Mutations in a nanobody designed against a bacterial RelE/StbE family toxin

The starting design was a 122-residue nanobody that sat with its CDR2 and CDR3 loops against a largely helical face of its target, a RelE/StbE family addiction module toxin. All structures and binding changes described here were computed, not measured.

Target sequence: MGWNKDTDFKVIFTEKAEKQAQQILDYIAYELENMQAALSVEQDMKDTAARLSYMAGSLKLCDDADLRALGYRTIHFRRHRYFMLYEVIDDCAYVLGIYHALQDYENILR

Starting nanobody: EVQLVESGGGVVQPGGSLRLSCAASGFAFRGYYLYWYRQAAGIERELIASISRYGLTDYVDSVKGRFTISRDNSENTMYLQMNSLRAEDTGLYYCAASKLFFLGPPGDPDYWGQGTLVTVSS

Co-folded model of the target and the binder:
């Protein structure tokens, strides 16, 4: 194994991020009636959190000046156009929200 | 009151099959992530299979390909189909449920069943 567990980040989802994840998945599964897409996005969420658990400290701060001033970083899903907004405190990566890149990104930049 | 009741455990020879059930009541079953854990003597309880509220399944390597987790939301019941059983599968099997999204390190589930015993012996 290549990684020492003592150097990995603990990924913690805030209550807001958990609610956003469920709202995204519920919308795809039940409003759009597309369970296959919901499963694919759910898997991508799990895979993205796994990448964050070892990459959180190596990703740069947001390019947007307001978000950078808050200490925020993003990690994008690989298969779908979502990203997680997060911050690092000690050895934890706190996922603050999950957003679709087009619409939610513009709202965050405001 | 919240209840999770496992059933289907028993004694089986190696290579045999068992189907465990976990009947749930007292909470909004379809909205929960569901898990099977097992505990062998002298070992801490380990997560072996999970199924999300949308049906996404995951397994530890030692059971992958042999065990199948499933859920029936209309019956408020979760299942574990165990095929090709081995002596090391012997243990107490627990179902568990959590409302929290299953992405971080394992936390304590919200609800636990009492367990059902599976013994694989030759």
């Amino acid at each position: 194994m290549g990684w020492n567990k003592d150097t990995d980040f603990k990924v913690i989802f805030t209550e807001k991020a958990e609610k956003q994840a469920q709202q995204i998945l519920d919308y795809i599964a039940y409003e759009l009636e597309n369970m296959q897409a919901a499963l694919s996005v759910e898997q991508d969420m799990k895979d993205t959190a796994a990448r964050l658990s070892y990459m959180a400290g190596s990703l740069k701060l947001c390019d947007d000046a307001d978000l950078r001033a808050l200490g925020y970083r993003t990690i994008h899903f690989r298969r779908h156009r979502y990203f997680m907004l997060y911050e690092v405190i000690d050895d934890c990566a706190y996922v603050l929200g999950i957003y679709h890149a087009l619409q939610d990104y513009e709202n965050i930049l405001r | 009151e919240v209840q999770l009741v496992e059933s289907g455990g028993g004694v089986v020879q190696p290579g045999g099959s068992l189907r465990l059930s976990c009947a749930a009541s007292g909470f909004a079953f379809r909205g929960y992530y569901l898990y099977w854990y097992r505990q062998a003597a002298g070992i801490e309880r380990e997560l072996i299979a999970s199924i999300s509220r949308y049906g996404l399944t995951d397994y530890v390597d030692s059971v992958k390909g042999r065990f199948t987790i499933s859920r029936d939301n209309s019956e408020n019941t979760m299942y574990l189909q165990m095929n090709s059983l081995r002596a090391e599968d012997t243990g107490l099997y627990y179902c568990a449920a959590s409302k929290l999204f299953f992405l971080g390190p394992p936390g304590d589930p919200d609800y636990w069943g009492q367990g059902t015993l599976v013994t694989v012996s030759s």

Residues are numbered sequentially along each chain, not by an antibody scheme. In CDR2, Tyr54 lay against target Leu25, Ala29, Tyr30, Met35 and Glu42 and hydrogen-bonded to Asp26, while Leu56 rested on target Leu39, Glu42, Gln43 and Lys46. Around them, binder Ser52, Arg53 and Asp58 made polar contacts with target Glu42, Asp26 and Lys46, respectively. In CDR3, Phe101 and Leu103 covered a mostly nonpolar patch around target Met45. Each variant was built from, and compared with, the best design so far, called the baseline.

1. Upon Tyr54Thr/Gly55Asp, the complex was predicted to form far less readily. No reliable pose emerged, so the new contacts were unknown. Threonine is probably too short to replace a ring that spanned target Leu25 to Met35, and aspartate added charge where glycine had only grazed target Leu39. Either mutation could have been responsible.

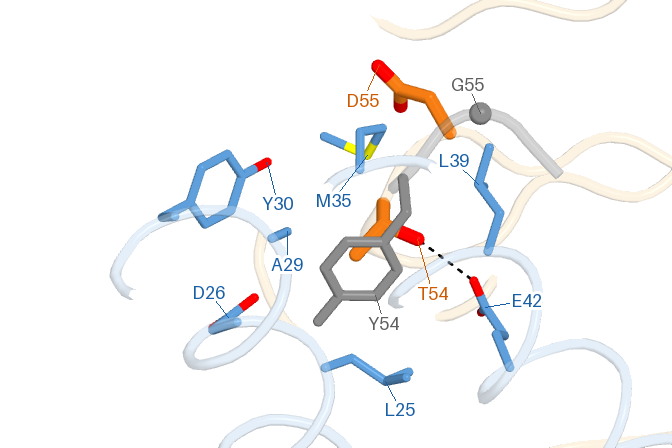
Tyr54Thr/Gly55Asp near target Leu25, Asp26, Met35 and Leu39, with old side chains in gray, new ones in orange and target residues in blue. In every panel, a dashed line is a polar contact in that particular model; the discussion ignores those that don't recur across predictions.

2. One would expect the Arg53His/Leu56Met variant to bind far more weakly than the baseline. It could not be placed on the target with confidence. Histidine, shorter and mostly neutral, was unlikely to preserve the salt bridge to target Asp26, and flexible methionine may have fitted less well than leucine between target Leu39 and Lys46.

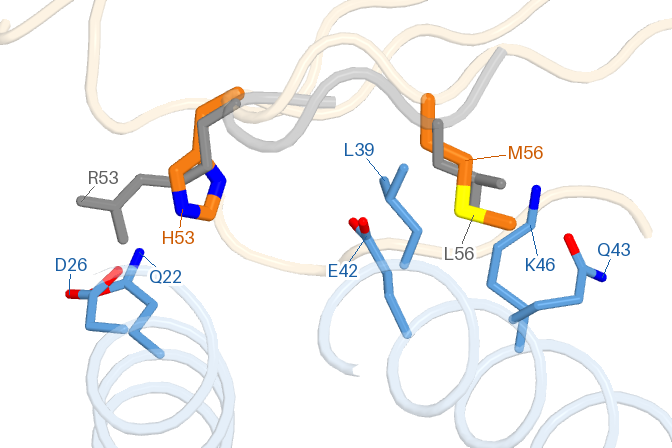
Arg53His/Leu56Met with target Asp26, Leu39, Glu42, Gln43 and Lys46.

3. Computationally, the binder carrying Leu56Phe/Leu103Glu bound much less favorably than the baseline. Its position on the target was uncertain. Leu103 had touched target Phe13 and Met45, nonpolar neighbors that would poorly repay a glutamate for shedding water, while phenylalanine may have been too bulky for the site of Leu56.

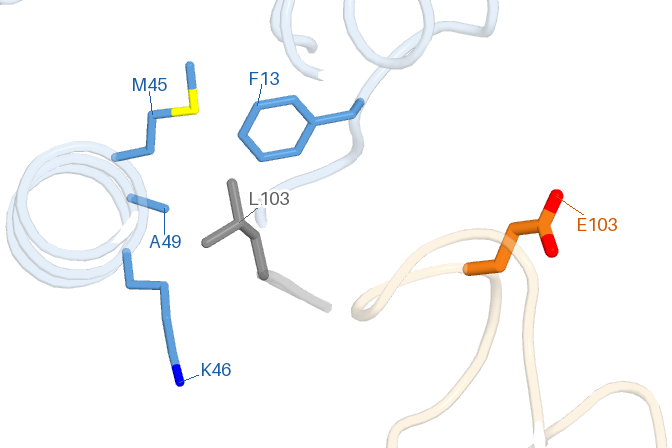
Leu103Glu, laid onto the baseline pose, with target Phe13, Met45, Lys46 and Ala49.

4. With Ser52Gly/Leu56Ile, the modelled complex formed far less readily. No dependable pose was found. Glycine removed the hydroxyl available to bond with target Glu42, and isoleucine, although the same size as leucine, branches closer to the backbone and may have sat differently on the target helix.

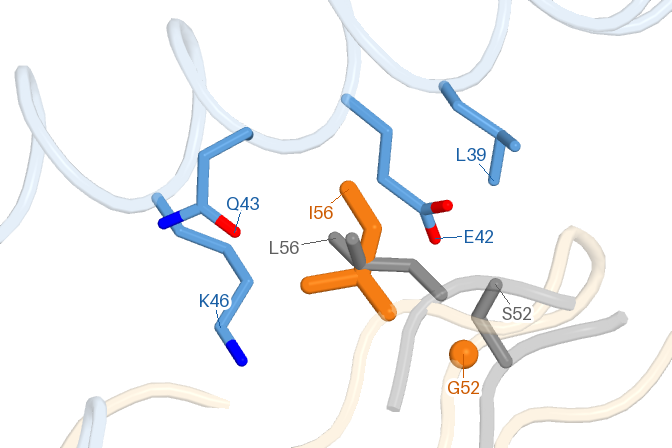
Ser52Gly/Leu56Ile with target Leu39, Glu42, Gln43 and Lys46.

5. The Phe101Arg/Pro105Glu variant would be expected to bind about as tightly as the baseline, and was not adopted. Phe101 had packed against target Ala21, Leu25, Glu42 and Met45; arginine instead formed a salt bridge with Glu42, possibly offsetting the lost packing. Pro105 had only brushed target Lys10 and Val11, and its replacement made no lasting contact.

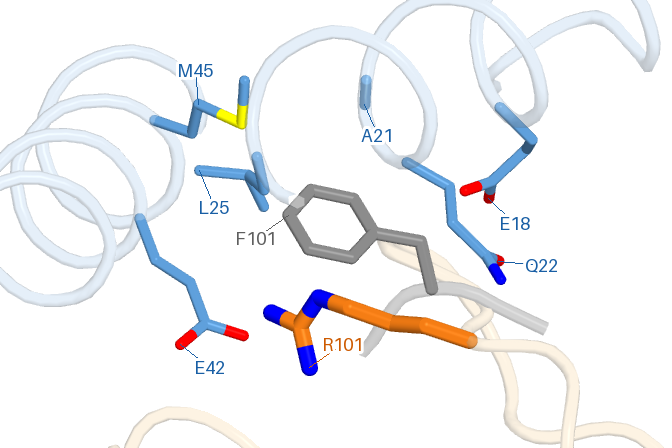
Phe101Arg with target Ala21, Leu25, Glu42 and Met45.

6. In the calculations, the binder carrying Leu56Trp/Pro105Met bound far less favorably than the baseline. Its pose was unresolved. Since Pro105 had been peripheral and was replaced without net cost in variant 5, the likelier cause was the large indole crowding the target helix where Leu56 had rested.

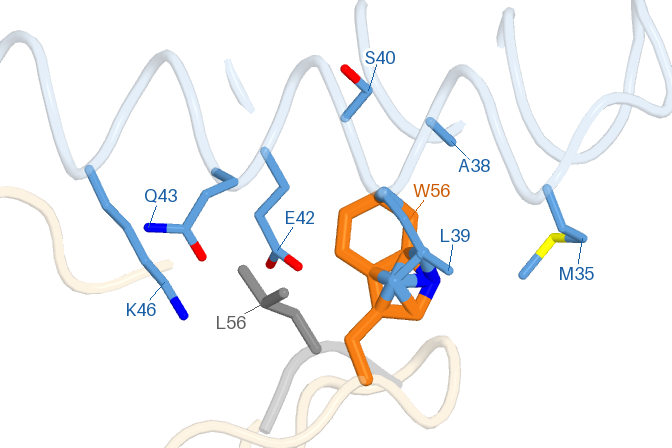
Leu56Trp with target Met35, Leu39, Glu42, Gln43 and Lys46.

7. Upon Phe101Ser/Leu103Phe, the complex was predicted to form about as readily, and the baseline stayed. Ser101 gave up the ring's packing but hydrogen-bonded through its backbone to target Glu18. Phe103 kept the leucine's contacts with target Phe13 and Met45 and also reached Ala21, so growth at one position may have compensated for shrinkage at the other.

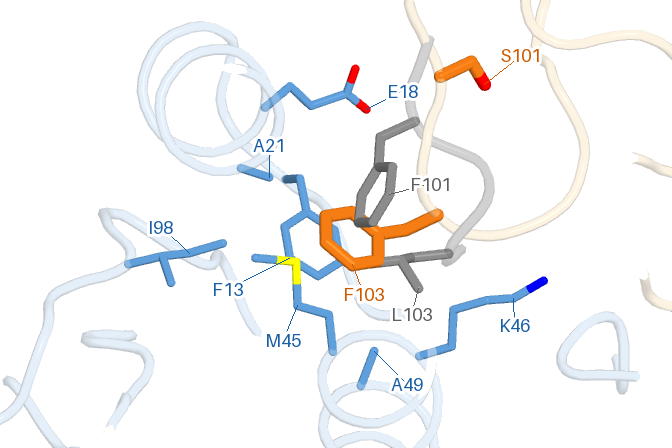
Phe101Ser/Leu103Phe with target Phe13, Glu18, Ala21 and Met45.

8. One would expect the Phe101Asp/Leu103Asp variant to bind more weakly than the baseline. Asp101 held no stable contact, and Asp103 hydrogen-bonded to the backbone of target Phe13 but lay near the like charge of Glu18. The pose shifted, bringing binder Phe102 onto target Phe13 and Met45, which apparently did not make up for the repulsion and lost packing.

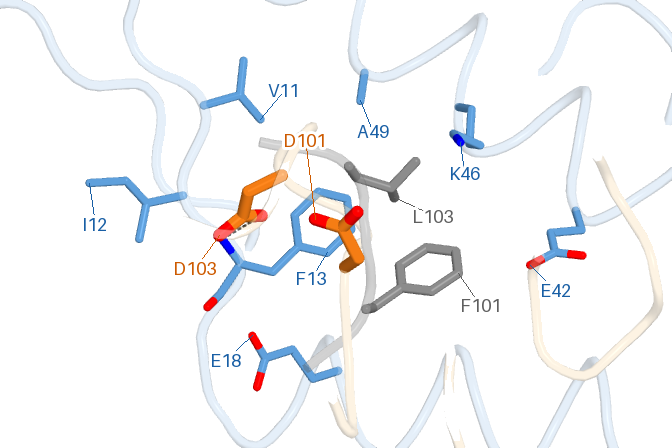
Phe101Asp/Leu103Asp with target Phe13, Glu18, Glu42 and Lys46.

9. Computationally, the binder carrying Tyr54Glu/Gly55Ser bound much less favorably than the baseline. No trustworthy pose resulted. Glutamate would have replaced the aromatic ring with a negative charge near target Asp26 and Glu42. As in variant 1, however, Gly55 changed too, and the loop may have needed its flexibility.

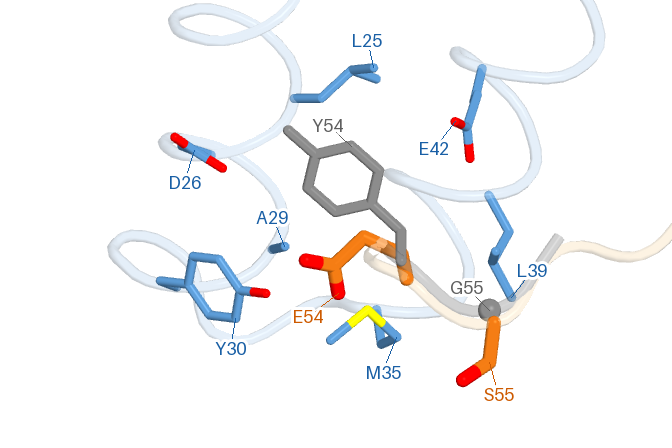
Tyr54Glu/Gly55Ser, laid onto the baseline pose, with target Leu25, Asp26, Leu39 and Glu42.

10. Upon Ser98Thr/Phe101Leu, the modelled complex formed far more readily, and this variant became the baseline. Leu101 kept the contact with target Ala21 and exchanged Leu25, Glu42 and Met45 for packing and a backbone hydrogen bond with Gln22. Binder Tyr33 also came onto target Gln22, suggesting that the smaller side chain let the loops settle closer there. Neither serine nor threonine at 98 touched the target steadily, but an effect on loop shape could not be excluded.

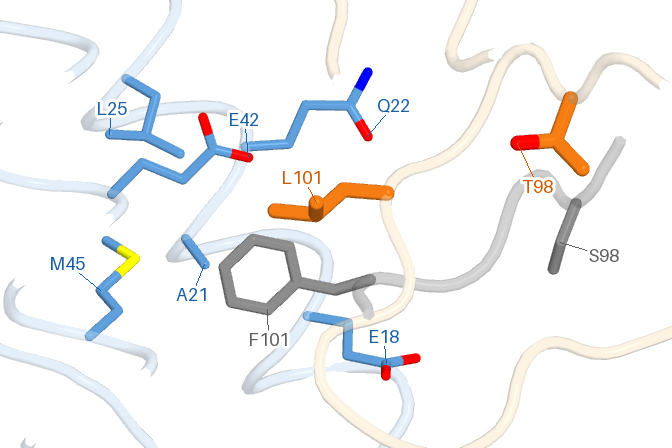
Ser98Thr/Phe101Leu with target Glu18, Ala21, Gln22 and Leu25.

11. The Arg53Lys/Gly104Arg variant would be expected to bind about as tightly as the baseline, and was not kept. Lys53 retained the salt bridge to target Asp26 and traded arginine's packing on Tyr30 for a hydrogen bond to Gln22. Binder position 104 stayed marginal. Gains elsewhere, including binder Leu100 on target Glu18, seemingly balanced losses that included the bridge from binder Asp58 to target Lys46.

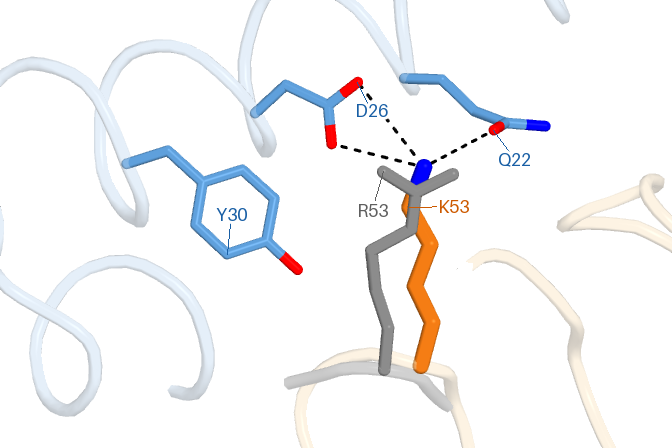
Arg53Lys with target Gln22, Asp26 and Tyr30.

12. By computation, the binder carrying Tyr54Lys/Leu103Phe bound far less favorably than the baseline. It had no well-defined pose. Phe103 had been tolerated in variant 7, albeit in another background, which pointed toward position 54. Lysine could in principle pair with target Asp26, but would hardly reproduce the ring's packing on Leu25, Ala29, Met35 and Ala38.

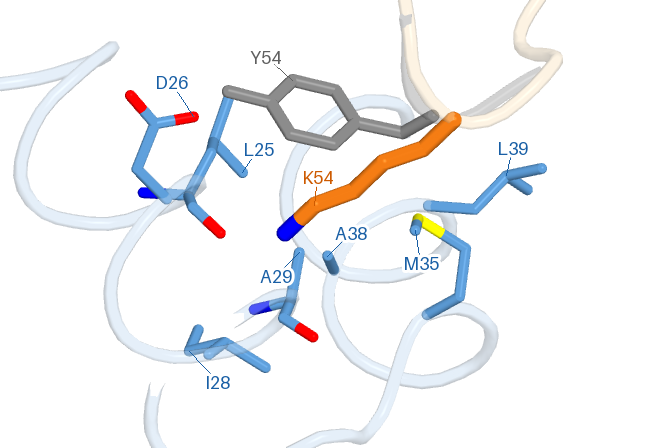
Tyr54Lys, laid onto the baseline pose, with target Leu25, Asp26, Ala29, Met35 and Ala38.

13. With Asp58Gly/Pro105Leu, the complex was predicted to form far less readily. Gly58 lost the aspartate's contacts with target Met1 and Lys46, and Leu105 only skimmed target Val11, whereas the baseline's proline had lain on Trp3. Binder Tyr54, Leu56 and Leu101 also lost some packing. Because variant 11 had shed the Lys46 bridge without net cost, lost packing or altered loop shape seemed the better explanation.

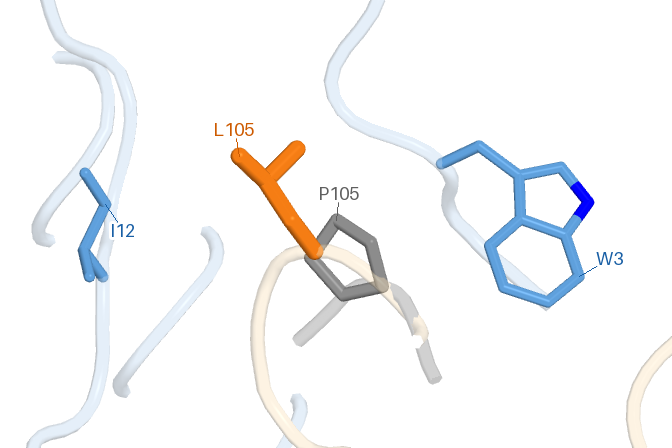
Pro105Leu with target Trp3 and Ile12.

14. One would expect the Tyr33Phe/Arg53Lys variant to bind more tightly than the baseline, which it replaced. Phe33 rested on target Gln22 as tyrosine had. Lys53 kept the bridge to target Asp26 without arginine's contact with Tyr30, and binder Asp58 lost its bridge to target Lys46. These contacts did not explain the gain. Variant 11 hinted that lysine alone was neutral, but neither mutation was tested singly.

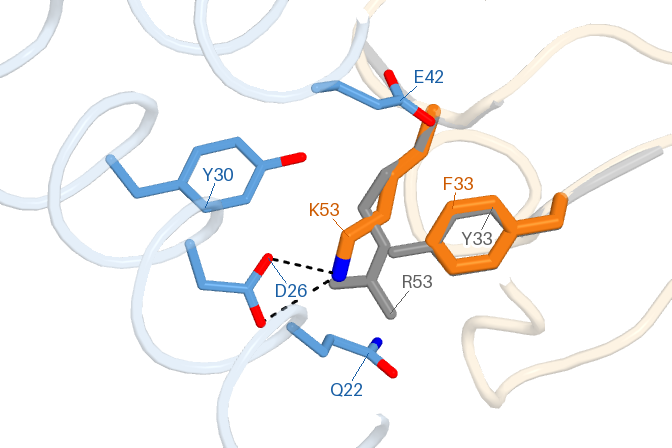
Tyr33Phe/Arg53Lys with target Gln22, Asp26, Tyr30 and Glu42.

15. Computationally, the binder carrying Tyr54Lys/Pro106Glu bound much less favorably than the baseline. It could not be positioned reliably. As in variant 12, losing the tyrosine's broad packing was a plausible cause, though Pro106 had lain against target Trp3 and its replacement may have added to the cost.

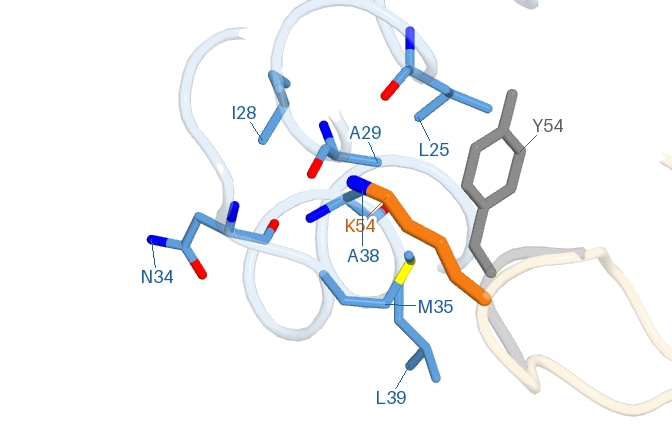
Tyr54Lys, laid onto the baseline pose, with target Leu25, Ile28, Ala29, Met35 and Ala38.

16. Upon Asp58Trp/Leu103Tyr, the modelled complex formed far less readily. Neither new ring held a steady contact, whereas Asp58 had touched target Met1 and Leu103 had engaged target Phe13, Met45 and Glu18. Binder Leu47 and Tyr59 also let go of target Met1, although binder Phe102 picked up Met45. The added bulk may have unseated both regions.

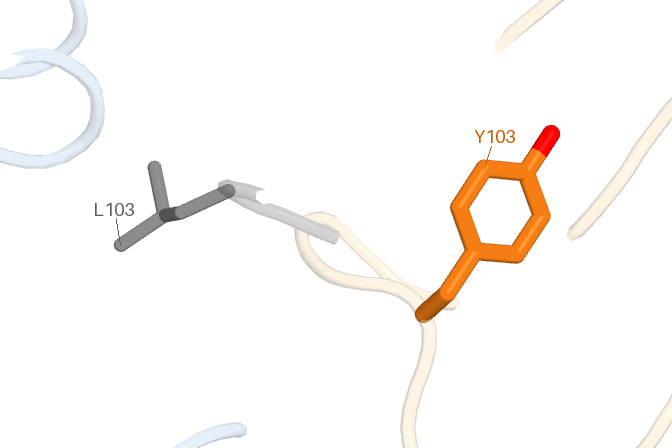
Leu103Tyr, with the baseline binder laid onto the variant's pose and no target residue near enough to be drawn.

The best design overall was variant 14, which carried Tyr33Phe/Arg53Lys/Ser98Thr/Phe101Leu. It was predicted to bind far better than the starting design, with a confidently modelled interface.

Final nanobody: EVQLVESGGGVVQPGGSLRLSCAASGFAFRGYFLYWYRQAAGIERELIASISKYGLTDYVDSVKGRFTISRDNSENTMYLQMNSLRAEDTGLYYCAATKLLFLGPPGDPDYWGQGTLVTVSS

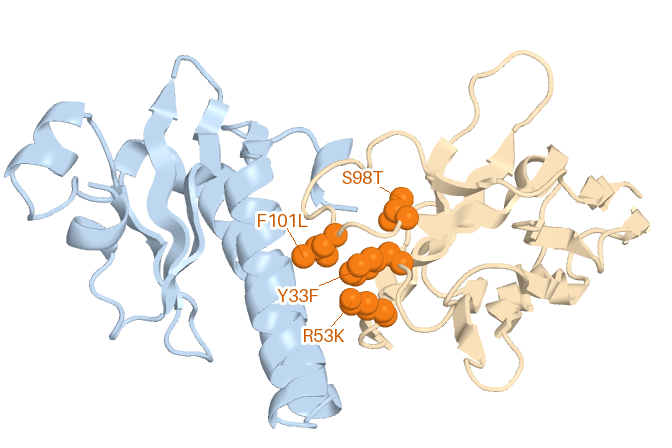
The final complex, with the target in pale blue, the binder in pale orange and side chains that differ from the start as orange spheres.

In CDR2, the predictions favored tyrosine at 54 against the target's helices, leucine at 56, a positive residue at 53 facing target Asp26, and Ser52 bonded to target Glu42. Every variant that altered 54 or 56, even conservatively, lost a reliable pose, although each also carried a second mutation.

In CDR3, they favored a nonpolar residue at 103, leucine or possibly phenylalanine, over target Phe13 and Met45. Position 101 was more permissive, but did best as leucine alongside Thr98, sharing target Gln22 with the aromatic ring at binder position 33. At the target's N terminus, the favored design kept binder Leu47, Asp58, Tyr59 and Val60 against Met1, and binder Pro105 and Pro106 against Trp3. The predictions argued against acidic residues on the nonpolar patch, charged or small residues at 54, and large rings at 56 or, less certainly, 58.